# An antibody Fv against a bacterial helix-turn-helix regulator

The binder covers a pair of strands on a bacterial helix-turn-helix transcriptional regulator, along with the turn between them and the neighbouring loops and helices. This surface mixes charged side chains, exposed backbone and small hydrophobic patches.

Target: MVEKNPDLCDAFSPSELDFAAMRAKTAEVDGLAEVFKVLGDETRTKILYLLAHQPLCVCDLATILEMTLPAISHHLRLLKAMRLVKYVREGKMVYYSLDDDHIMNLIREAQEHLAEEA

Starting Fv: VH: QVQLQQSGPRLVRPSQTLSLTCAISGDSIKSSSVFWSWIRQSPSRGLEWLGRTFFNFPWFNDYAVSVKSRITVNPDTSRNQFTLQLNSVTPEDTALYYCARLSRLEEDSWVVFDYWGQGTLVTVSS VL: QSALTQPASVSGSPGQSITISCTGTSSDPGDWDIVSWYQQHPDKAPKVLLYEDTKRASGVSSRFSGSKSGNTASLTISGLQAEDQADYHCSSYIGGVGYVFGGGTKLTVL

Backbone model:
């Protein structure tokens, strides 16, 4: 050993756990990273947070977030493609809302974690 | 088949509260992108939208400006029904009251009042 | 005053075509945009006929058609039949206000 790294093992000596069974468990989270990639954007997180409080139109979101209509519409299309938001048409207005409750639970847990570190 | 069945008193004294119930069958009051509404009809004013309740994590309401200070529309998920309460009624509130579902007829279409209750004629008089 | 104006009554003979107008009269800067039409027979609840100005609801005869030009929407009934005798209501949504209805038009089939 030329050097020791304190966050690595000094030797390769794997435990006697059932690694095949543990490897099979990793399939349970296949595709989950796509959701986190969509959430890894400041604007999209803010959009979802606002919609958790009430349905809003594209104009409302653009006004609140101080962005252009095309920019907000782009984010909304990405969120809709991941089935995180839905919309209803009423007159000239298109009102967006959360597609279900689960995404707000993820946001809330992340908020609580950040507050602990603050 | 969605059906809306109304019930409630047909005579209410001035200054009292008008209360009506709309029971839903063939759909859930918590259905996505669906709004549960009250509309009334009188010879002098025609059809008049009063307000609605709808579920979108959690419950929301919208009320017509003309009645906003006096109206409440409440869901009851356990009975799959919703109610209208209109406070401080006057003879001008005499009308035929309808509940109605506001929903889209096809993907991405605009919403319409697609199912209506049978109507309840409410008279406000001494 | 309703934001949507309809004639109080129209009449026609069997086999003729008639047209019912619905004109926006809102004082708000934005005009109403999309119109739905409802048919109401005596002692019955309204039933949707048309939505999005021109689209027919399921089961509605092709004798019912809609159009819109400028600030006026129109419902046209061709090949008039006795069963078409009813009240007809237009409706729209106005942002900030909610749903509005025209005053209604009584169609008499002579």
């Amino acid at each position: 050993m030329v050097e020791k790294n304190p966050d690595l093992c000094d030797a390769f000596s794997p435990s006697e756990l059932d690694f095949a069974a543990m490897r099979a468990k990793t399939a349970e989270v296949d595709g989950l990273a796509e959701v986190f990639k969509v959430l890894g954007d400041e604007t999209r997180t803010k959009i979802l947070y606002l919609l958790a409080h009430q349905p809003l139109c594209v104009c409302d979101l653009a006004t609140i977030l101080e962005m252009t209509l095309p920019a907000i519409s782009h984010h909304l299309r990405l969120l809709k493609a991941m089935r995180l938001v839905k919309y209803v048409r009423e007159g000239k207005m298109v009102y967006y809302s959360l597609d279900d409750d689960h995404i707000m639970n993820l946001i809330r847990e992340a908020q609580e974690h950040l507050a602990e570190e603050a | 088949q969605v059906q809306l069945q109304q019930s409630g008193p047909r005579l209410v004294r001035p200054s009292q509260t008008l209360s009506l119930t709309c029971a839903i069958s063939g759909d859930s009051i918590k259905s996505s992108s669906v709004f549960w509404s009250w509309i009334r009809q009188s010879p002098s004013r025609g059809l008049e939208w009063l307000g609605r309740t709808f579920f979108n994590f959690p419950w929301f309401n919208d009320y017509a400006v003309s009645v906003k200070s006096r109206i409440t529309v409440n869901p009851d998920t356990s009975r799959n029904q919703f109610t209208l309460q209109l406070n401080s009624v006057t003879p001008e509130d005499t009308a035929l009251y309808y509940c109605a579902r506001l929903s889209r007829l096809e993907e991405d279409s605009w919403v319409v009042f697609d199912y209506w209750g049978q109507g309840t004629l409410v008279t406000v008089s001494s | 005053q309703s934001a949507l104006t309809q004639p109080a009554s129209v009449s026609g003979s069997p086999g003729q075509s008639i047209t019912i107008s619905c004109t926006g009269t809102s004082s708000d800067p934005g005009d109403w945009d999309i119109v739905s039409w409802y048919q109401q027979h005596p002692d019955k609840a309204p039933k949707v006929l048309l939505y999005e100005d021109t689209k027919r609801a399921s089961g509605v005869s092709s004798r019912f058609s809609g159009s819109k030009s400028g600030n006026t929407a129109s419902l046209t009934i061709s090949g008039l039949q006795a069963e078409d005798q009813a009240d007809y209501h237009c409706s729209s949504y106005i942002g900030g206000v909610g749903y509005v209805f025209g005053g209604g038009t009584k169609l008499t089939v002579l």

All structures and binding outcomes here are computed, and no experiment backs them. Binder residues carry H: (heavy) or L: (light), and target residues have no prefix. Numbering is sequential along each chain. Each round mutates the incumbent, the best design so far.

## The strands and their flanking loops

Round 1 makes H:D108V and L:Y93M, and predicted affinity declines from the starting design. H:Asp108 hydrogen-bonds to Tyr87 and, through its backbone, to Arg89. L:Tyr93 lies against Glu90, Gly91 and Met93 and hydrogen-bonds to Tyr95. Neither replacement keeps the polar group, but the variant cannot be placed reliably, so the cause is uncertain.

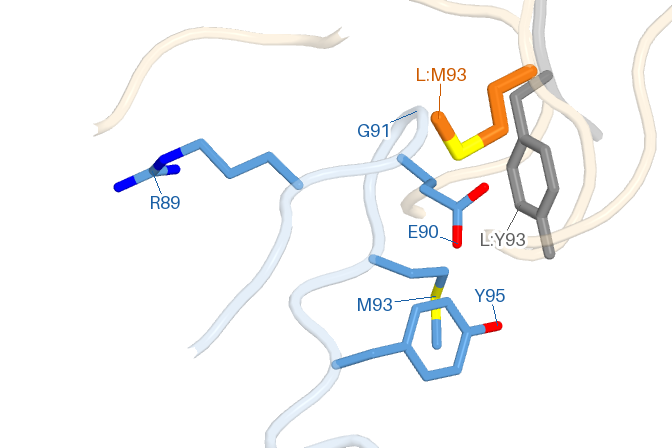
L:Y93M is overlaid on the earlier pose near Glu90, Met93 and Tyr95, with the old side chain gray, the new one orange and target residues blue. Dashes in these pictures mark polar contacts in a single prediction; the text counts only contacts that most of the models share.

In round 2, after H:F57I, the binder is predicted to hold the target more loosely than the incumbent does. H:Phe57 rests on Asp99, Asp100 and Asp101, while the isoleucine variant has no dependable binding geometry. A flat ring may cover this stretch better than a shorter, branched side chain.

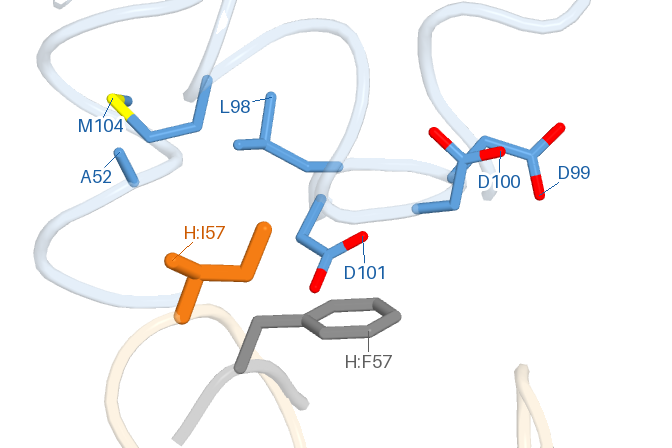
H:F57I is shown with Asp99, Asp100 and Asp101.

Round 3, H:W110L with L:G95Y: modelled binding improves greatly over the incumbent. H:Leu110 keeps the tryptophan's contacts with Arg89 and Gly91 and adds Glu90. Where glycine has no stable contact, L:Tyr95 hydrogen-bonds to Asp60 and leans on Met93. Elsewhere, H:Arg104 gains a hydrogen bond to the Tyr87 backbone, and L:Glu52 a salt bridge with Arg89. Tyrosine's reach and leucine's smaller bulk may both help. Both mutations are carried forward.

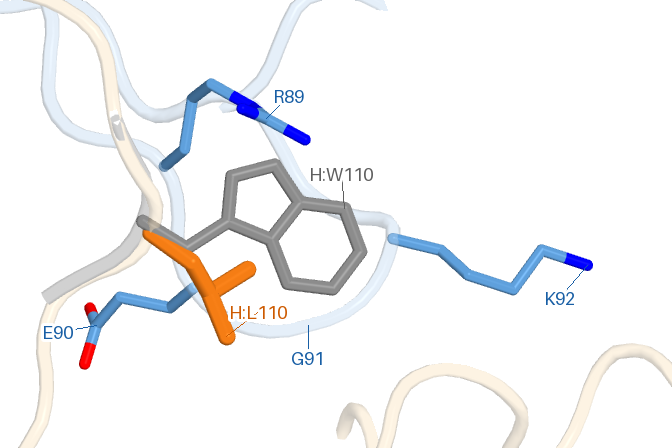
H:W110L is shown with Arg89, Glu90 and Gly91.

In round 4, the computed interaction between the target and the H:R104A variant is essentially unaffected. Alanine gives up the arginine's hydrogen bond to the Tyr87 backbone and offers nothing in return, which suggests that this bond contributes little. The incumbent keeps H:Arg104.

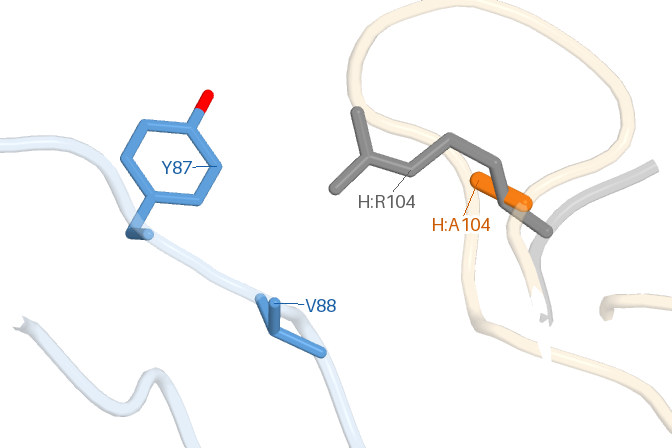
H:R104A is shown with Tyr87 and Val88.

In round 5, H:S33R with H:R104D produces looser predicted binding than the incumbent. H:Ser33 only grazes Lys86, Tyr87 and Val88, whereas arginine presses against Lys86 and Val88. H:Asp104 loses the bond to Tyr87, although H:Asp108 gains packing there. Since round 4 tolerates losing that bond, the new charges are likelier causes, including an arginine beside positive Lys86.

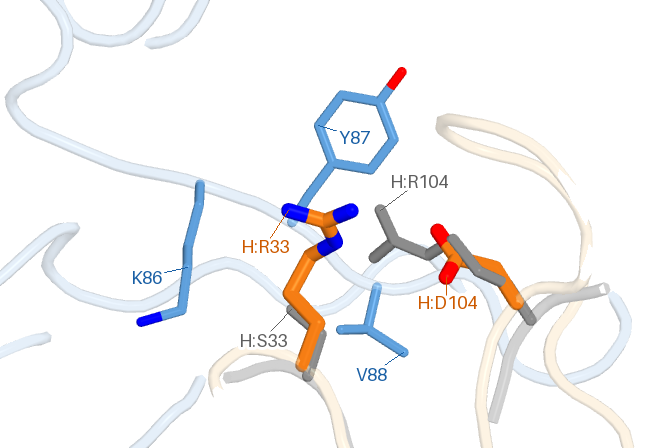
H:S33R and H:R104D are shown with Lys86, Tyr87 and Val88.

Round 6 pairs H:F57W with L:Y95F, and predicted affinity falls below the incumbent's. Tryptophan covers Asp99, Asp100 and Asp101, where the incumbent's phenylalanine meets Asp100, Asp101 and Met104. L:Phe95 stays on Met93 but lacks the hydroxyl that bonds to Asp60. Contacts from H:Phe54 to Pro55, H:Phe60 to His53 and H:Arg104 to Tyr87 also disappear. Either the larger ring or the missing hydroxyl could be responsible.

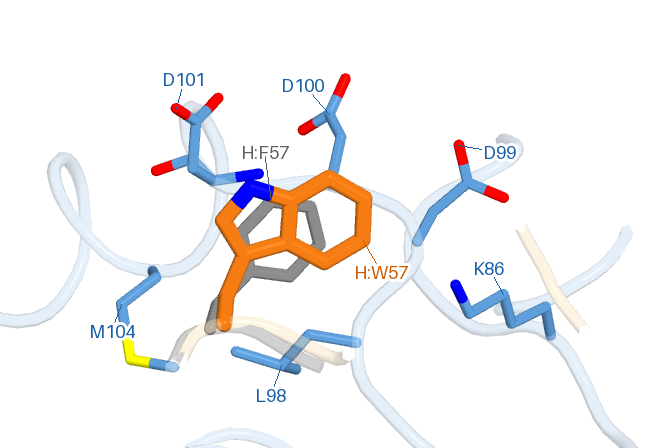
H:F57W is shown with Asp99, Asp100, Asp101 and Met104.

## The turn around Gly91

In round 7, after H:L110N and L:W32D, the binder is expected to grip the target more tightly than the incumbent does. H:Asn110 keeps leucine's packing against Arg89 and Gly91, drops Glu90 and adds a hydrogen bond to the Gly91 backbone. A small amide plausibly suits this exposed turn. L:Asp32 replaces a tryptophan with no lasting contact and brushes Lys92, whose charge it complements. L:Ile34 gains contact with Gly91, while the salt bridge from L:Glu52 to Arg89 is lost. The pair joins the incumbent, with the credit undivided.

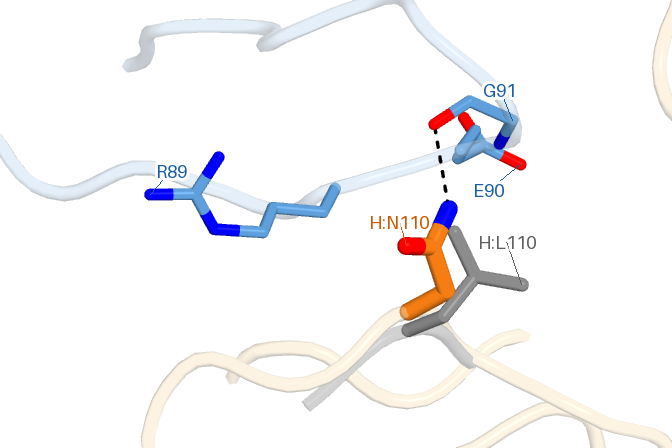
H:L110N is shown with Arg89, Glu90 and Gly91.

In round 8, with H:F60M and L:Y93H, the modelled interaction suffers. H:Met60 retains Gln54 and Pro55 but loses the phenylalanine's contact with His53. L:His93 still touches Glu90 and Tyr95 and bonds to the Glu90 backbone, but gives up Met93 and the hydrogen bond to Tyr95. H:Asn56 also trades its Lys86 bond for contact with Pro55. The original rings seem to cover these patches more fully.

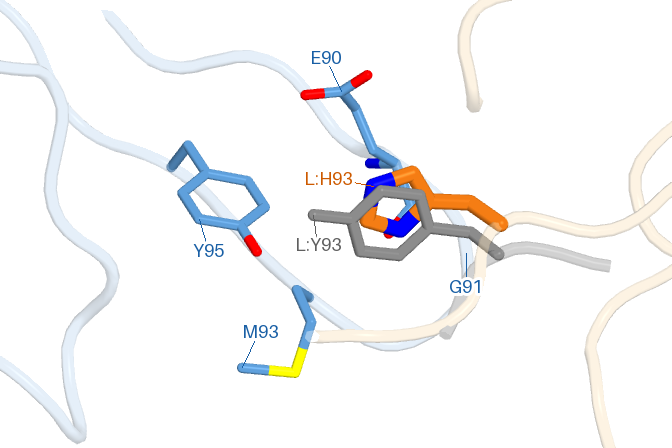
L:Y93H is shown with Glu90, Met93 and Tyr95.

## The patch around Ala52, Pro55 and Lys86

Round 9, H:P58Q: predicted binding improves over the incumbent. Proline makes no persistent contact, whereas glutamine hydrogen-bonds to the backbone of Ala52 in a helix. H:Asn56 exchanges its bond to Ser97 for one to the Leu98 backbone, and H:Phe57 gains packing against Leu98. The benefit may come from the new amide, from releasing proline's constraint on CDR-H2, or both. H:Gln58 is carried forward.

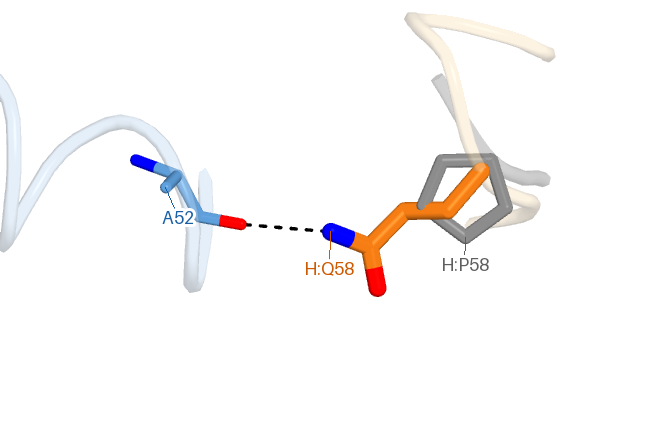
H:P58Q is shown with Ala52.

In round 10, H:S33N with H:N56H gives looser computed binding than the incumbent. H:Asn33 settles against Val88, which serine only skims. H:His56 contacts Pro55 and hydrogen-bonds to Ser97, replacing asparagine's bonds to Lys86 and the Leu98 backbone. Contacts from H:Gln58 to Ala52, H:Phe57 to Asp99 and H:Arg104 to Tyr87 are lost too. The bulkier imidazole may unsettle CDR-H2.

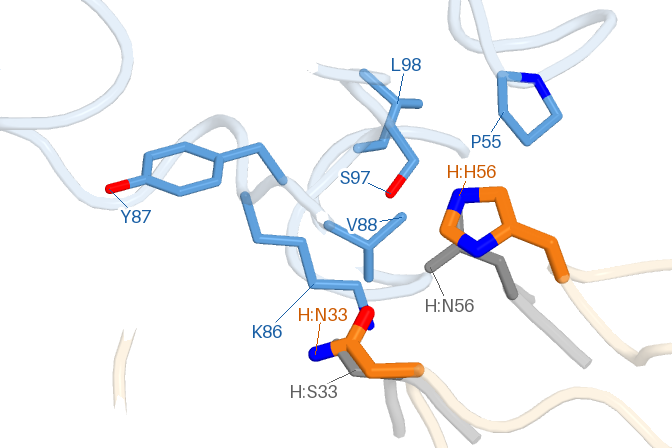
H:N56H and H:S33N are shown with Pro55, Lys86, Val88 and Ser97.

Round 11 combines H:N56H with L:I34V, and predicted affinity drops far below the incumbent's. Histidine again loses both asparagine bonds, now lying against Pro55 and Ser97 without a hydrogen bond. Its neighbours lose contacts with Ala52, Pro55 and Asp99. The shorter L:Val34 keeps Gly91 but lets go of Lys92, which gains a salt bridge with L:Asp33. Histidine is common to this decline and the previous one, though it is never tested alone.

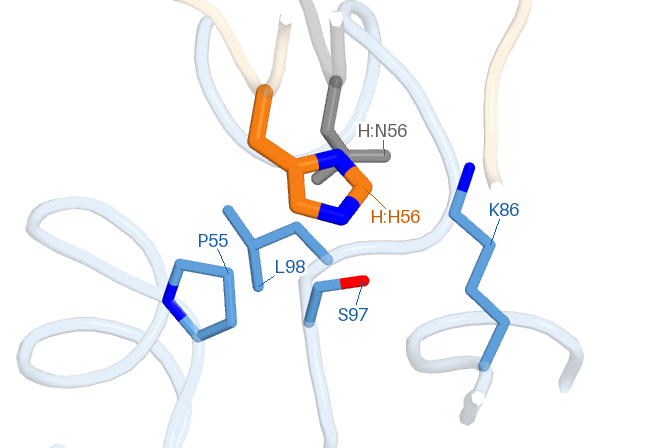
H:N56H is shown with Pro55, Lys86, Ser97 and Leu98.

In round 12, after H:S32F, the binder's predicted hold is looser than the incumbent's. Serine's hydrogen bond to Lys86 gives way to ring packing. H:Asn56 loses its bonds to Lys86 and Leu98, and H:Gln58 its bond to Ala52. Added packing at Pro55 and Tyr87 does not compensate, suggesting that a small polar side chain better supports the network around Lys86.

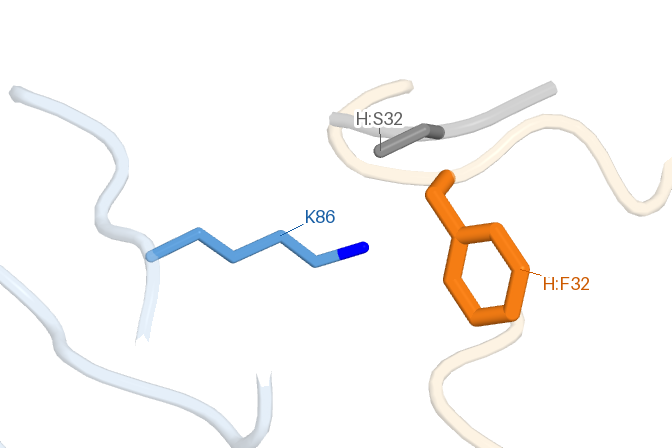
H:S32F is shown with Lys86.

## Glu90 and the surrounding rim

Round 13, H:L102E with H:N110H: modelled binding deteriorates sharply versus the incumbent. H:Leu102 sits at the edge of Glu90, so glutamate could bring like charges together. Histidine may also fail to reproduce the bond from H:Asn110 to the Gly91 backbone. The variant yields no trustworthy placement, so contacts cannot confirm either idea.

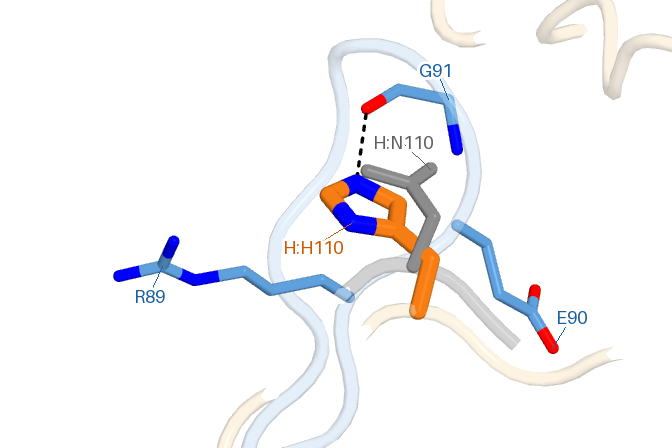
H:N110H is shown with Arg89, Glu90 and Gly91.

In round 14, with H:R52W and L:I34P, the predicted interaction suffers badly. Tryptophan replaces the salt bridge from H:Arg52 to Glu90 with a glancing contact. L:Pro34 still meets Gly91 and Lys92, but L:Gly30 loses its backbone bond to Lys92, and H:Val111 its packing against Glu90. A new salt bridge from L:Asp32 to Lys92 does not rescue the pair. Depriving Glu90 of its positive partner is a plausible cause, though proline may also distort CDR-L1.

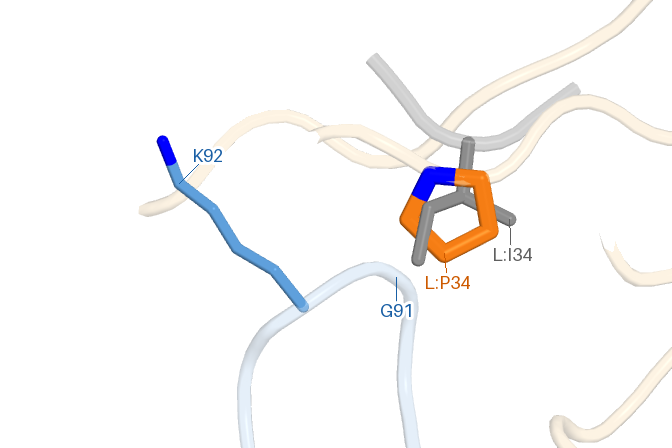
L:I34P is shown with Gly91 and Lys92.

In round 15, H:F60S with L:Y95V produces much looser predicted binding than the incumbent. Serine gives up the ring's contacts with His53, Gln54 and Pro55. Valine keeps Met93 but cannot hydrogen-bond to Asp60. H:Phe54 also leaves Pro55, and H:Asn56 loses both of its bonds. Removing the two rings probably weakens both patches at once.

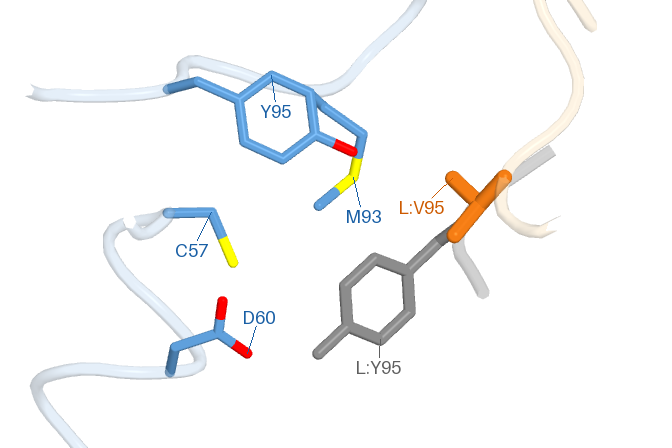
L:Y95V is shown with Cys57, Asp60, Met93 and Tyr95.

Round 16 makes H:F35Y and H:N56S, and computed affinity declines from the incumbent. H:Tyr35 rests on Val88 as phenylalanine does. H:Ser56 loses the bonds to Lys86 and Leu98 and scarcely reaches Pro55 and Ser97. The bonds from H:Gln58 to Ala52 and H:Arg104 to Tyr87 also go. Serine appears too short for asparagine's bridging role, although a cost from the tyrosine cannot be excluded.

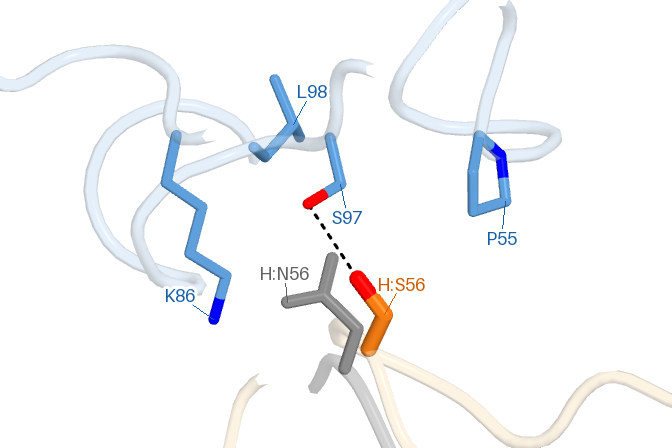
H:N56S is shown with Pro55, Lys86, Ser97 and Leu98.

## The whole interface

The best design is the incumbent from round 9, which differs from the start by H:P58Q, H:W110N, L:W32D and L:G95Y. It is predicted to bind far better than the start, with a confidently modelled interface.

Final Fv: VH: QVQLQQSGPRLVRPSQTLSLTCAISGDSIKSSSVFWSWIRQSPSRGLEWLGRTFFNFQWFNDYAVSVKSRITVNPDTSRNQFTLQLNSVTPEDTALYYCARLSRLEEDSNVVFDYWGQGTLVTVSS VL: QSALTQPASVSGSPGQSITISCTGTSSDPGDDDIVSWYQQHPDKAPKVLLYEDTKRASGVSSRFSGSKSGNTASLTISGLQAEDQADYHCSSYIYGVGYVFGGGTKLTVL

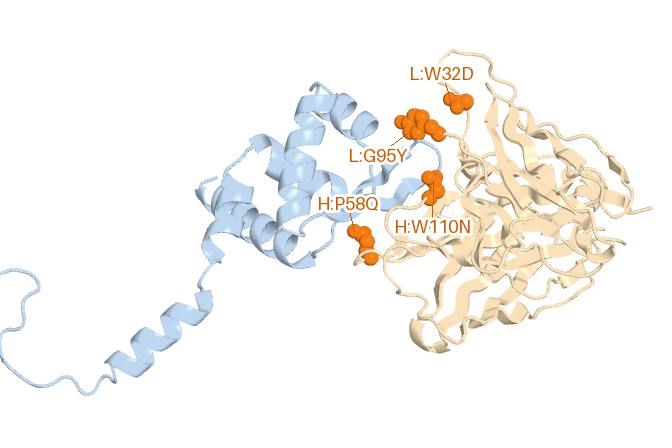
The final complex shows the target in pale blue and the binder in pale orange, with side chains that differ from the start as orange spheres.

Along the strands and turn, the predictions favor matched charges and hydrogen bonds to exposed backbone. H:Arg52 and L:Tyr99 engage Glu90, L:Asp31 pairs with Lys92, H:Val111 bonds backbone to backbone with Arg89, and the amide of H:Asn110 meets Gly91. H:Asp108 supplies a polar partner for Tyr87, while the bond from H:Arg104 appears dispensable. L:Tyr93 and L:Tyr95 combine packing against Met93 with hydrogen bonds to Tyr95 and Asp60, respectively.

On the adjoining patch, they favor small polar side chains at H:Ser32 and H:Asn56 for Lys86, and glutamine at H:58 to reach Ala52. Phenylalanines at H:54 and H:60 cover Pro55, and another at H:57 covers Leu98 through Asp101.

The predictions disfavor a bulky ring at H:32 and isoleucine at H:57. On the less direct evidence of paired mutations, they also argue against replacing H:Asn56 or H:Arg52, stripping the contacting rings or their hydroxyls, and placing like charges beside Lys86 or Glu90.